# Substitutions in a minibinder against a Halomonas flagellar protein

The target is a flagellar protein from Halomonas: MSHHHQLQRHEPSSSAALLEAYEALLARSSRMLDAARAADWEALIGQETGYVVDVERLRRREAELPLDAAEASRKADLLERILAQDLEIRERLLERREALATLIGSSRQTLALSRAYGPQKAPEVITMDDRRAPKKAP

Starting binder: MKELLKELKEWGEEHEKFKEKAEKTLNEDLKAIKENENLSEREKAKLERMVRNQMTELRRYSQIIEQIIRILRLFVEIELEEEEEE

Predicted starting complex, target first:
Amino acid sequence: MSHHHQLQRHEPSSSAALLEAYEALLARSSRMLDAARAADWEALIGQETGYVVDVERLRRREAELPLDAAEASRKADLLERILAQDLEIRERLLERREALATLIGSSRQTLALSRAYGPQKAPEVITMDDRRAPKKAP
Amino acid sequence: MKELLKELKEWGEEHEKFKEKAEKTLNEDLKAIKENENLSEREKAKLERMVRNQMTELRRYSQIIEQIIRILRLFVEIELEEEEEE
């Protein structure tokens, strides 16, 4: 039932509206790429939910719209540009993965130095040795 | 396009392995901090904050990766469906 409904019962949308949707995706992908290049992951997340929704909507509409040769060429250009940008976002995320792996490894080393993995009975000490730290004012 | 699908599948599998290992490591770190008798409460708080910040960063990274893979697969599927229509 839903398969037939998707393909045959939707009213046709104009091809101009489809191309405008591709242009909007390119614009959103550009903002996401800017965020990725700046390592602004909060900004990237802020764009991402709308991007997924827009892409899913576009896929449903596209199956029903014939394009003439000029329109098909325009769509192909937009899609190529979107894919290139999203693949660069992927490269930035692979760099982020390596940074995160390093950070997690450094933390484990810090924990090992503080004996987090080898408990020994020692009182918490606010030591008098801390008062020997310099407190000189020039 | 079919090669890109293969790359996306491999990337998704590598991400899941990374996520599982990182989550296990961070959870083990929290447990070790809480059970350590040699750390002051101030030291424990500092170390727990460090680990929890990394858990947050892992969650944010994972959200982004999982959605970008989904988006790229959708675009690849669009291209492949056009090749099937005659």

All structures here are computed, and each substitution's effect is inferred from the predicted interface rather than measured.

Design 1 applies T25I+A32D to the starting binder, the first parent. Binder T25 rests on target I104 and R108, while A32 has no steady partner. The mutant should bind much as the parent does, so the parent stays. I25 keeps the same neighbors, and D32 forms a salt bridge with target R115. Contacts fade elsewhere, possibly offsetting that gain.

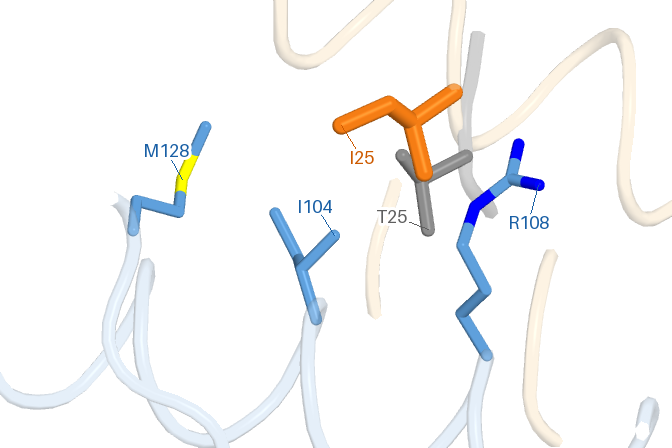
T25I near target I104 and R108, with the old side chain gray, the new one orange and target residues blue. Only one of the repeated predictions is pictured each time, with dashes for its possible hydrogen bonds; some don't hold up in repeat predictions, and the text doesn't count them.

Design 2 makes A32M+L39M, replacing the same unengaged alanine and a loop leucine that grazes target S114. There is reason to expect binding to be neither stronger nor weaker, and neither substitution is kept. M32 reaches target L111 and R115, while M39 still only brushes S114. Extra contact here seems to be worth little.

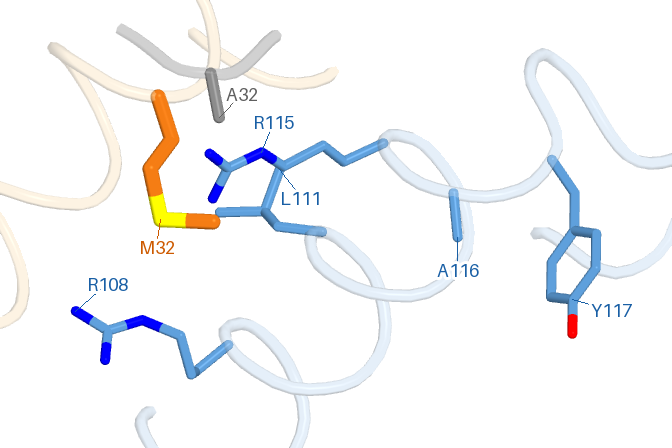
A32M beside target L111 and R115.

Design 3 makes I68L+F75L. Binder I68 lies against target I89 and L93, and F75 against target L25, V55, L79, I82 and L83. The pair is predicted to favor binding, and this design becomes the parent. L68 now meets target D86, I89 and R90, with a backbone hydrogen bond to E48. The smaller L75 retains V55, L79 and L83. The leucines may let the helix seat more comfortably, though neither is tested alone.

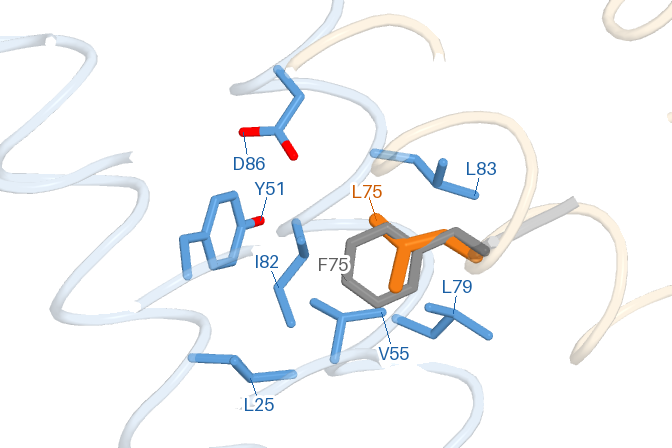
F75L among target L25, V55, L79, I82 and L83.

Design 4 makes E28L+E43R+I71T+E77D. Binder E28 and E77 form salt bridges with target R108 and R59, respectively, E43 skims target K121, and I71 touches target E48, Y51 and V52. Modelled affinity is preserved, and design 3 remains the parent. L28 gives up its bridge, R43 makes little contact, and D77 still pairs with R59. T71, branched like isoleucine, holds Y51 and V52 and adds V55, which may explain why it is tolerated.

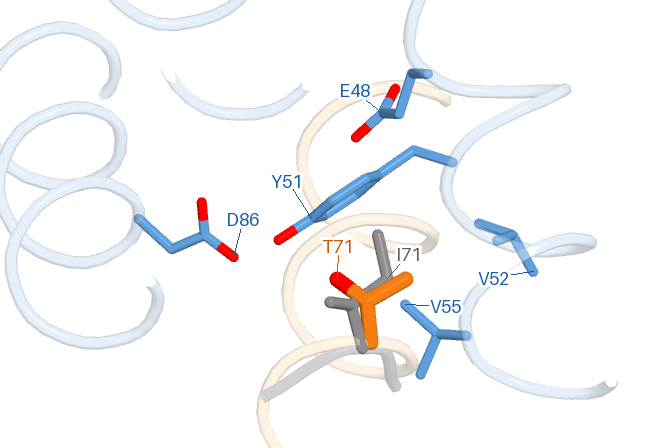
I71T beside target Y51, V52 and V55.

Design 5 makes A32S+I64L+R70S+E79K. Binder A32 grazes target R115, I64 nestles among target W41, L44, I45 and L93, R70 pairs with target E56, and E79 leans on target L79. The prediction is for binding to hold steady, so the parent stands. S32, L64 and K79 keep their neighbors, while S70 loses the salt bridge. Such charge pairs compete with water and may contribute little.

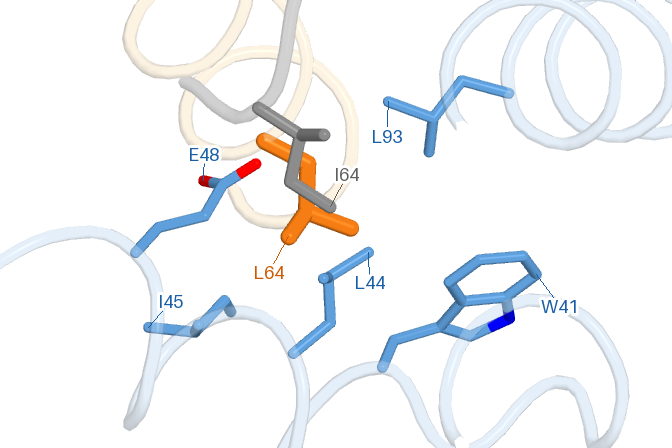
I64L among target W41, L44, I45 and L93.

Design 6 makes L72R+I78Y+E81M+E82D. Binder L72 touches target D86 and L87, and I78 touches target R59 and L79. Binder E81 pairs with target R59, and E82 with target K75, close to the like charge of target E62. The computed verdict is unchanged binding, and the set is dropped. R72 bridges to D86, and Y78 hydrogen-bonds to E62 and the backbone of target L58. M81 disengages, while D82 keeps both charged neighbors. The new polar contacts may merely balance those lost.

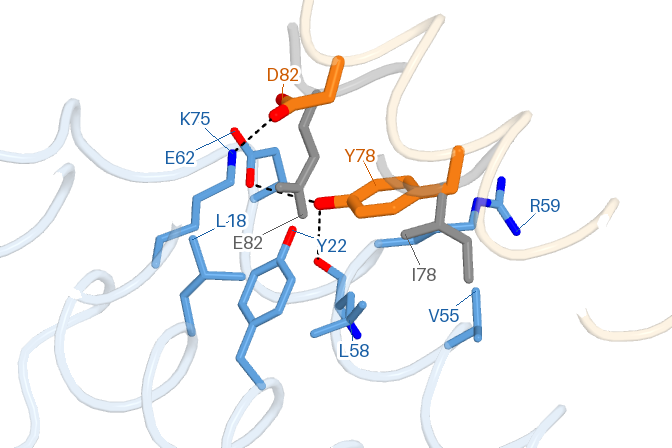
I78Y+E82D near target L58, R59, E62 and K75, with the old binder overlaid on the new pose.

Design 7 makes L26Y+L39M+Y61W+R70W. Binder L26 touches target I104, L39 skims target S114, Y61 lies across target L93, R96, R97 and L100, and R70 pairs with target E56. This mutant should bind far less tightly than the parent and is discarded. Y26 loses its contact, W61 trades R97 for target W41, and W70 rests on target V52 and E56 without a salt bridge. Binder F18 and T25 also lose contacts. Since L39M and the loss of the R70 bridge were tolerated earlier, added aromatic bulk is the likely cause, though no single position can be blamed.

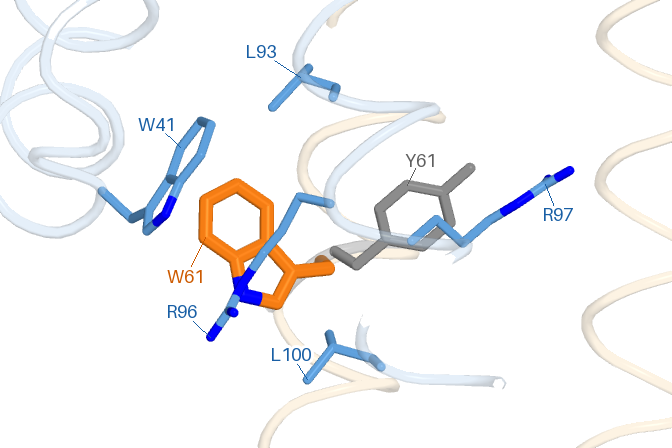
Y61W beside target W41, L93, R96, R97 and L100.

Design 8 makes I64L+Q67N. Binder I64 occupies the patch formed by target W41, L44, I45 and L93, and Q67 rests on target E48. Binding is expected to be no stronger or weaker, leaving design 3 as the parent. L64 fills the same patch, and the shorter N67 adds a hydrogen bond to E48. That bond may only replace one previously made with water.

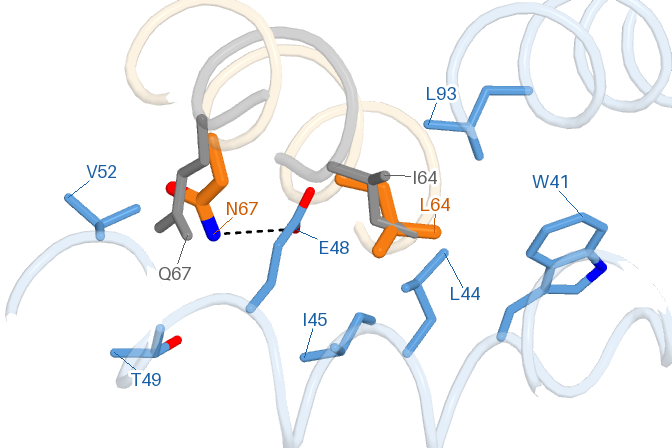
I64L+Q67N near target W41, L44, I45, E48 and L93.

Design 9 makes R60M+I64L+Q67N+L74I. Besides the two sites just described, binder R60 touches target W41 and I45 and pairs with target E42, while L74 touches target V55. The combination favors binding in the model and becomes the parent. M60 lies against E42 and I45 without a salt bridge, and I74 spreads across target V55, E56 and R59. L64 keeps its patch, and N67 bonds to E48 and reaches target V52. Because I64L+Q67N alone was neutral, the gain probably needs R60M, L74I or both, perhaps through better nonpolar packing.

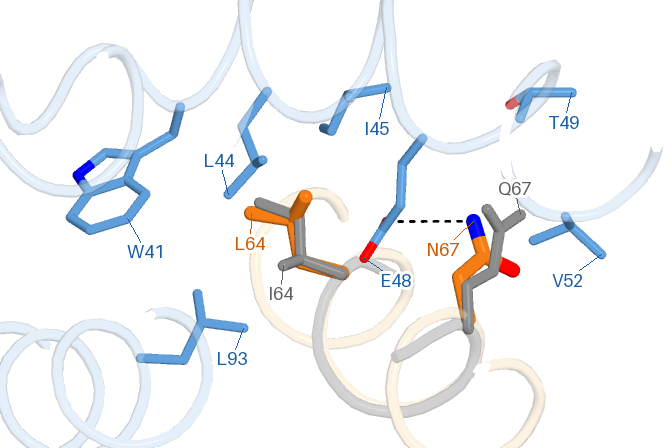
I64L+Q67N near target W41, I45, E48, V52 and L93.

Design 10 makes D29H+L47H+Q54R+E77Q. Binder D29 pairs with target R108 and, like L47, touches target L111. Binder Q54 rests on target L103, and E77 grazes target R59. Predicted affinity stays level, and design 9 remains the parent. H29 shifts to target L113, H47 and Q77 make little or no contact, and R54 hydrogen-bonds to target Q109 and the L103 backbone. Binder E28 also loses its bridge to R108, suggesting that this end of the interface can rearrange cheaply.

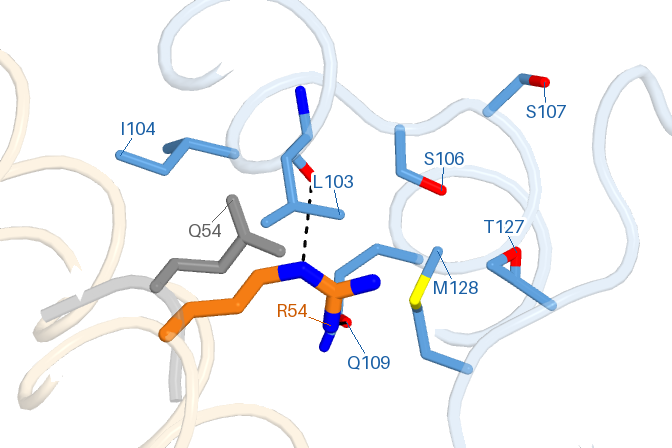
Q54R near target L103 and Q109.

Design 11 makes T25I+Q54L. Binder T25 touches target I104 and R108, with a backbone hydrogen bond to the latter, and Q54 touches target L103. Computed binding holds steady, so neither substitution is carried forward. I25 preserves the threonine's contacts, and L54 adds I104. Extra hydrophobicity here brings no evident gain, perhaps because binder F18 slips off target L100.

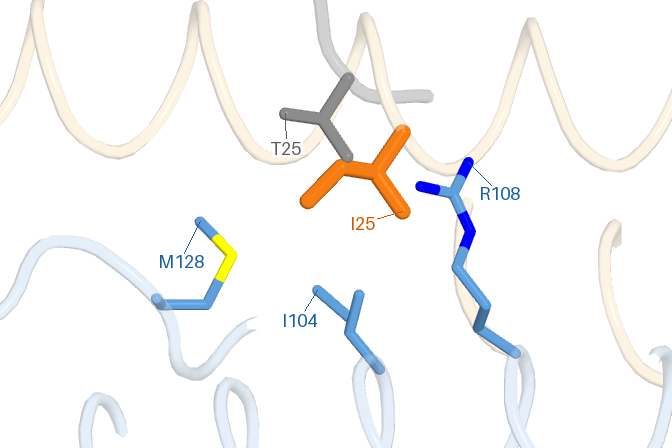
T25I beside target I104 and R108.

Design 12 makes F18L+I65T+L75N+E82N. Binder F18 covers target R97, L100 and A101, I65 touches target L93, L75 meets target V55, L79 and L83, and E82 pairs with target K75. The predicted verdict is unchanged binding, and the parent stays. L18 keeps R97 and reaches target M128, T65 only brushes L93, and N82 hydrogen-bonds to K75. N75 exchanges its nonpolar contacts for hydrogen bonds to target Y51 and D86. These polar partners may compensate for the lost packing.

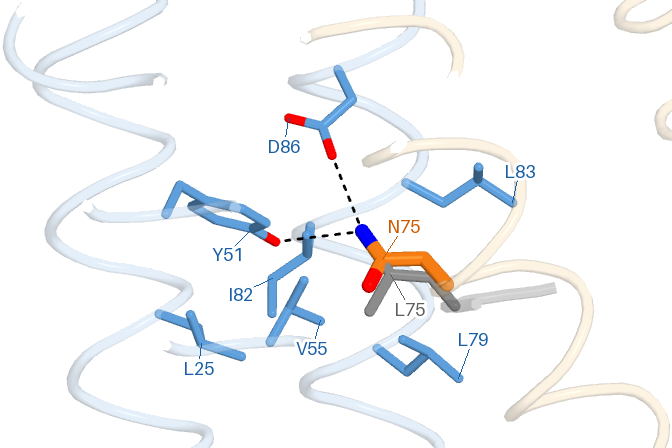
L75N near target Y51, V55, L83 and D86.

Design 13 makes L4E+D29N+L75H+E81D. Binder L4 touches target L87, and L75 sits against target V55, L79 and L83. Binder D29 pairs with target R108, and E81 with target R59. The mutant should bind less tightly than the parent and is set aside. E4 loses its contact, N29 loses its salt bridge, and D81 keeps its own. H75 retains the leucine's neighbors, adds target I82 and bonds to target Y51. Binder W11 also leaves target L94. Asparagine was tolerated at 75, so polarity alone is an unlikely explanation. Partial burial of the larger histidine or the loss of L4 packing could be responsible.

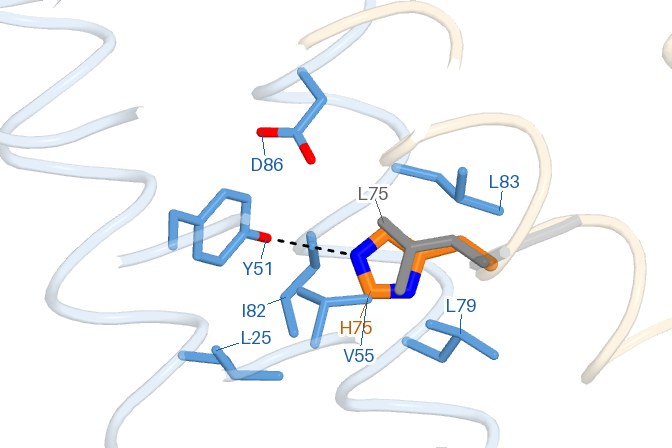
L75H among target Y51, V55, L79, I82 and L83.

Design 14 makes L58A+E77K. Binder L58 rests on target L100, and E77 skims target R59. There is reason to expect no change in binding, and the parent is retained. A58 hardly reaches L100, and K77 has no steady partner. Binder Y61 also covers L100, which may make the leucine dispensable.

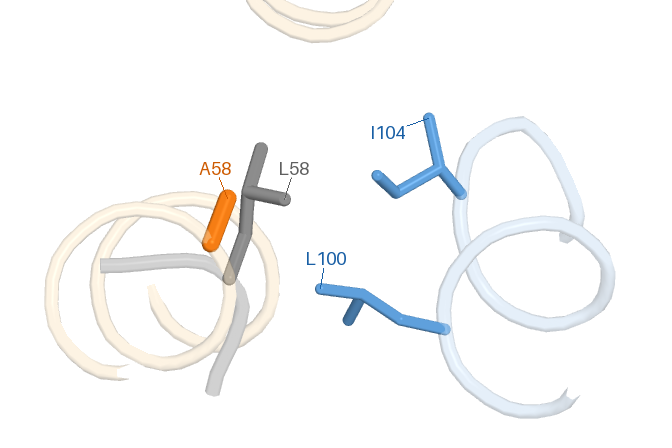
L58A beside target L100 and I104.

Design 15 makes T25K+E57D. Binder T25 contacts target I104 and R108, and E57 pairs with target R96. The modelled influence on binding is neutral, so the parent stands. K25 touches I104 and hydrogen-bonds to its backbone, while the shorter D57 still reaches R96. Binder E28 and D29 both lose their bridges to R108, again suggesting that these pairs matter little.

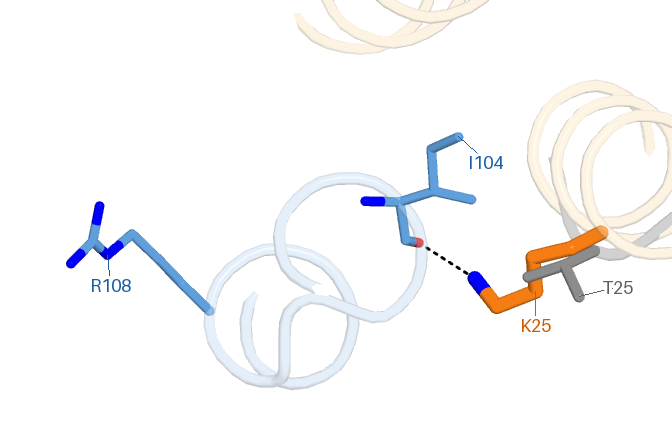
T25K near target I104 and R108.

Design 16 makes T25I+L64I. Binder T25 lies on target I104 and R108, and L64 among target W41, L44, I45 and L93. Predicted affinity is preserved, and the parent is kept. Both isoleucines inherit the old contacts, although binder N67 loses its hydrogen bond to target E48. Position 64 appears to accept either isomer.

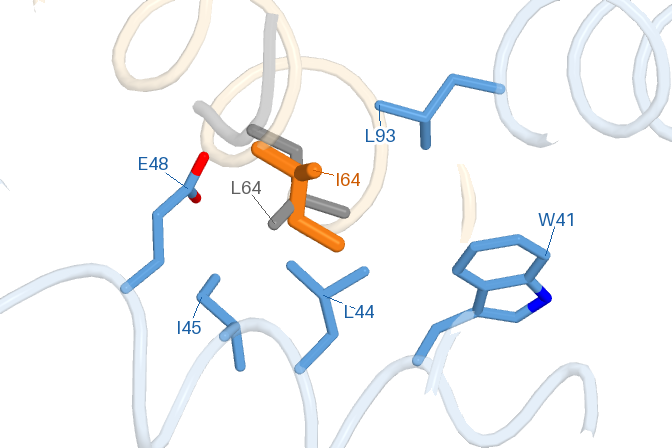
L64I among target W41, L44, I45 and L93.

The best binder overall is design 9, which carries R60M+I64L+Q67N+I68L+L74I+F75L. It has a confidently modelled interface and is predicted to bind better than the starting binder.

Final sequence: MKELLKELKEWGEEHEKFKEKAEKTLNEDLKAIKENENLSEREKAKLERMVRNQMTELRMYSQLIENLIRILRILVEIELEEEEEE

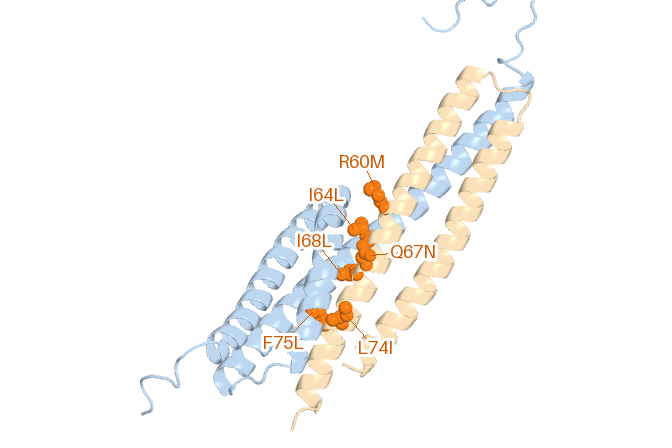
The final complex, with the target pale blue, the binder pale orange and side chains that differ from the start as orange spheres.

For this target, the predictions favor a second binder helix lined with medium-sized nonpolar side chains. Leucine or isoleucine at 64 fits the patch around target W41, and Y61 spans target L93 to L100. The gains come with leucines at 68 and 75, facing target I89 and L83, and with a set including M60 and I74, facing target I45 and V55. Their individual shares are unresolved, and position 75 also tolerates asparagine that bonds to target Y51 and D86.

Binder positions 25, 32, 54 and 77 accept varied chemistry, and adding or removing salt bridges generally makes little predicted difference. The predictions argue against combining larger aromatics at 26, 61 and 70, and against the set containing L4E and L75H. The cautious choice is to retain L4, L26 and Y61 and refine the fit along the second helix with side chains of modest size.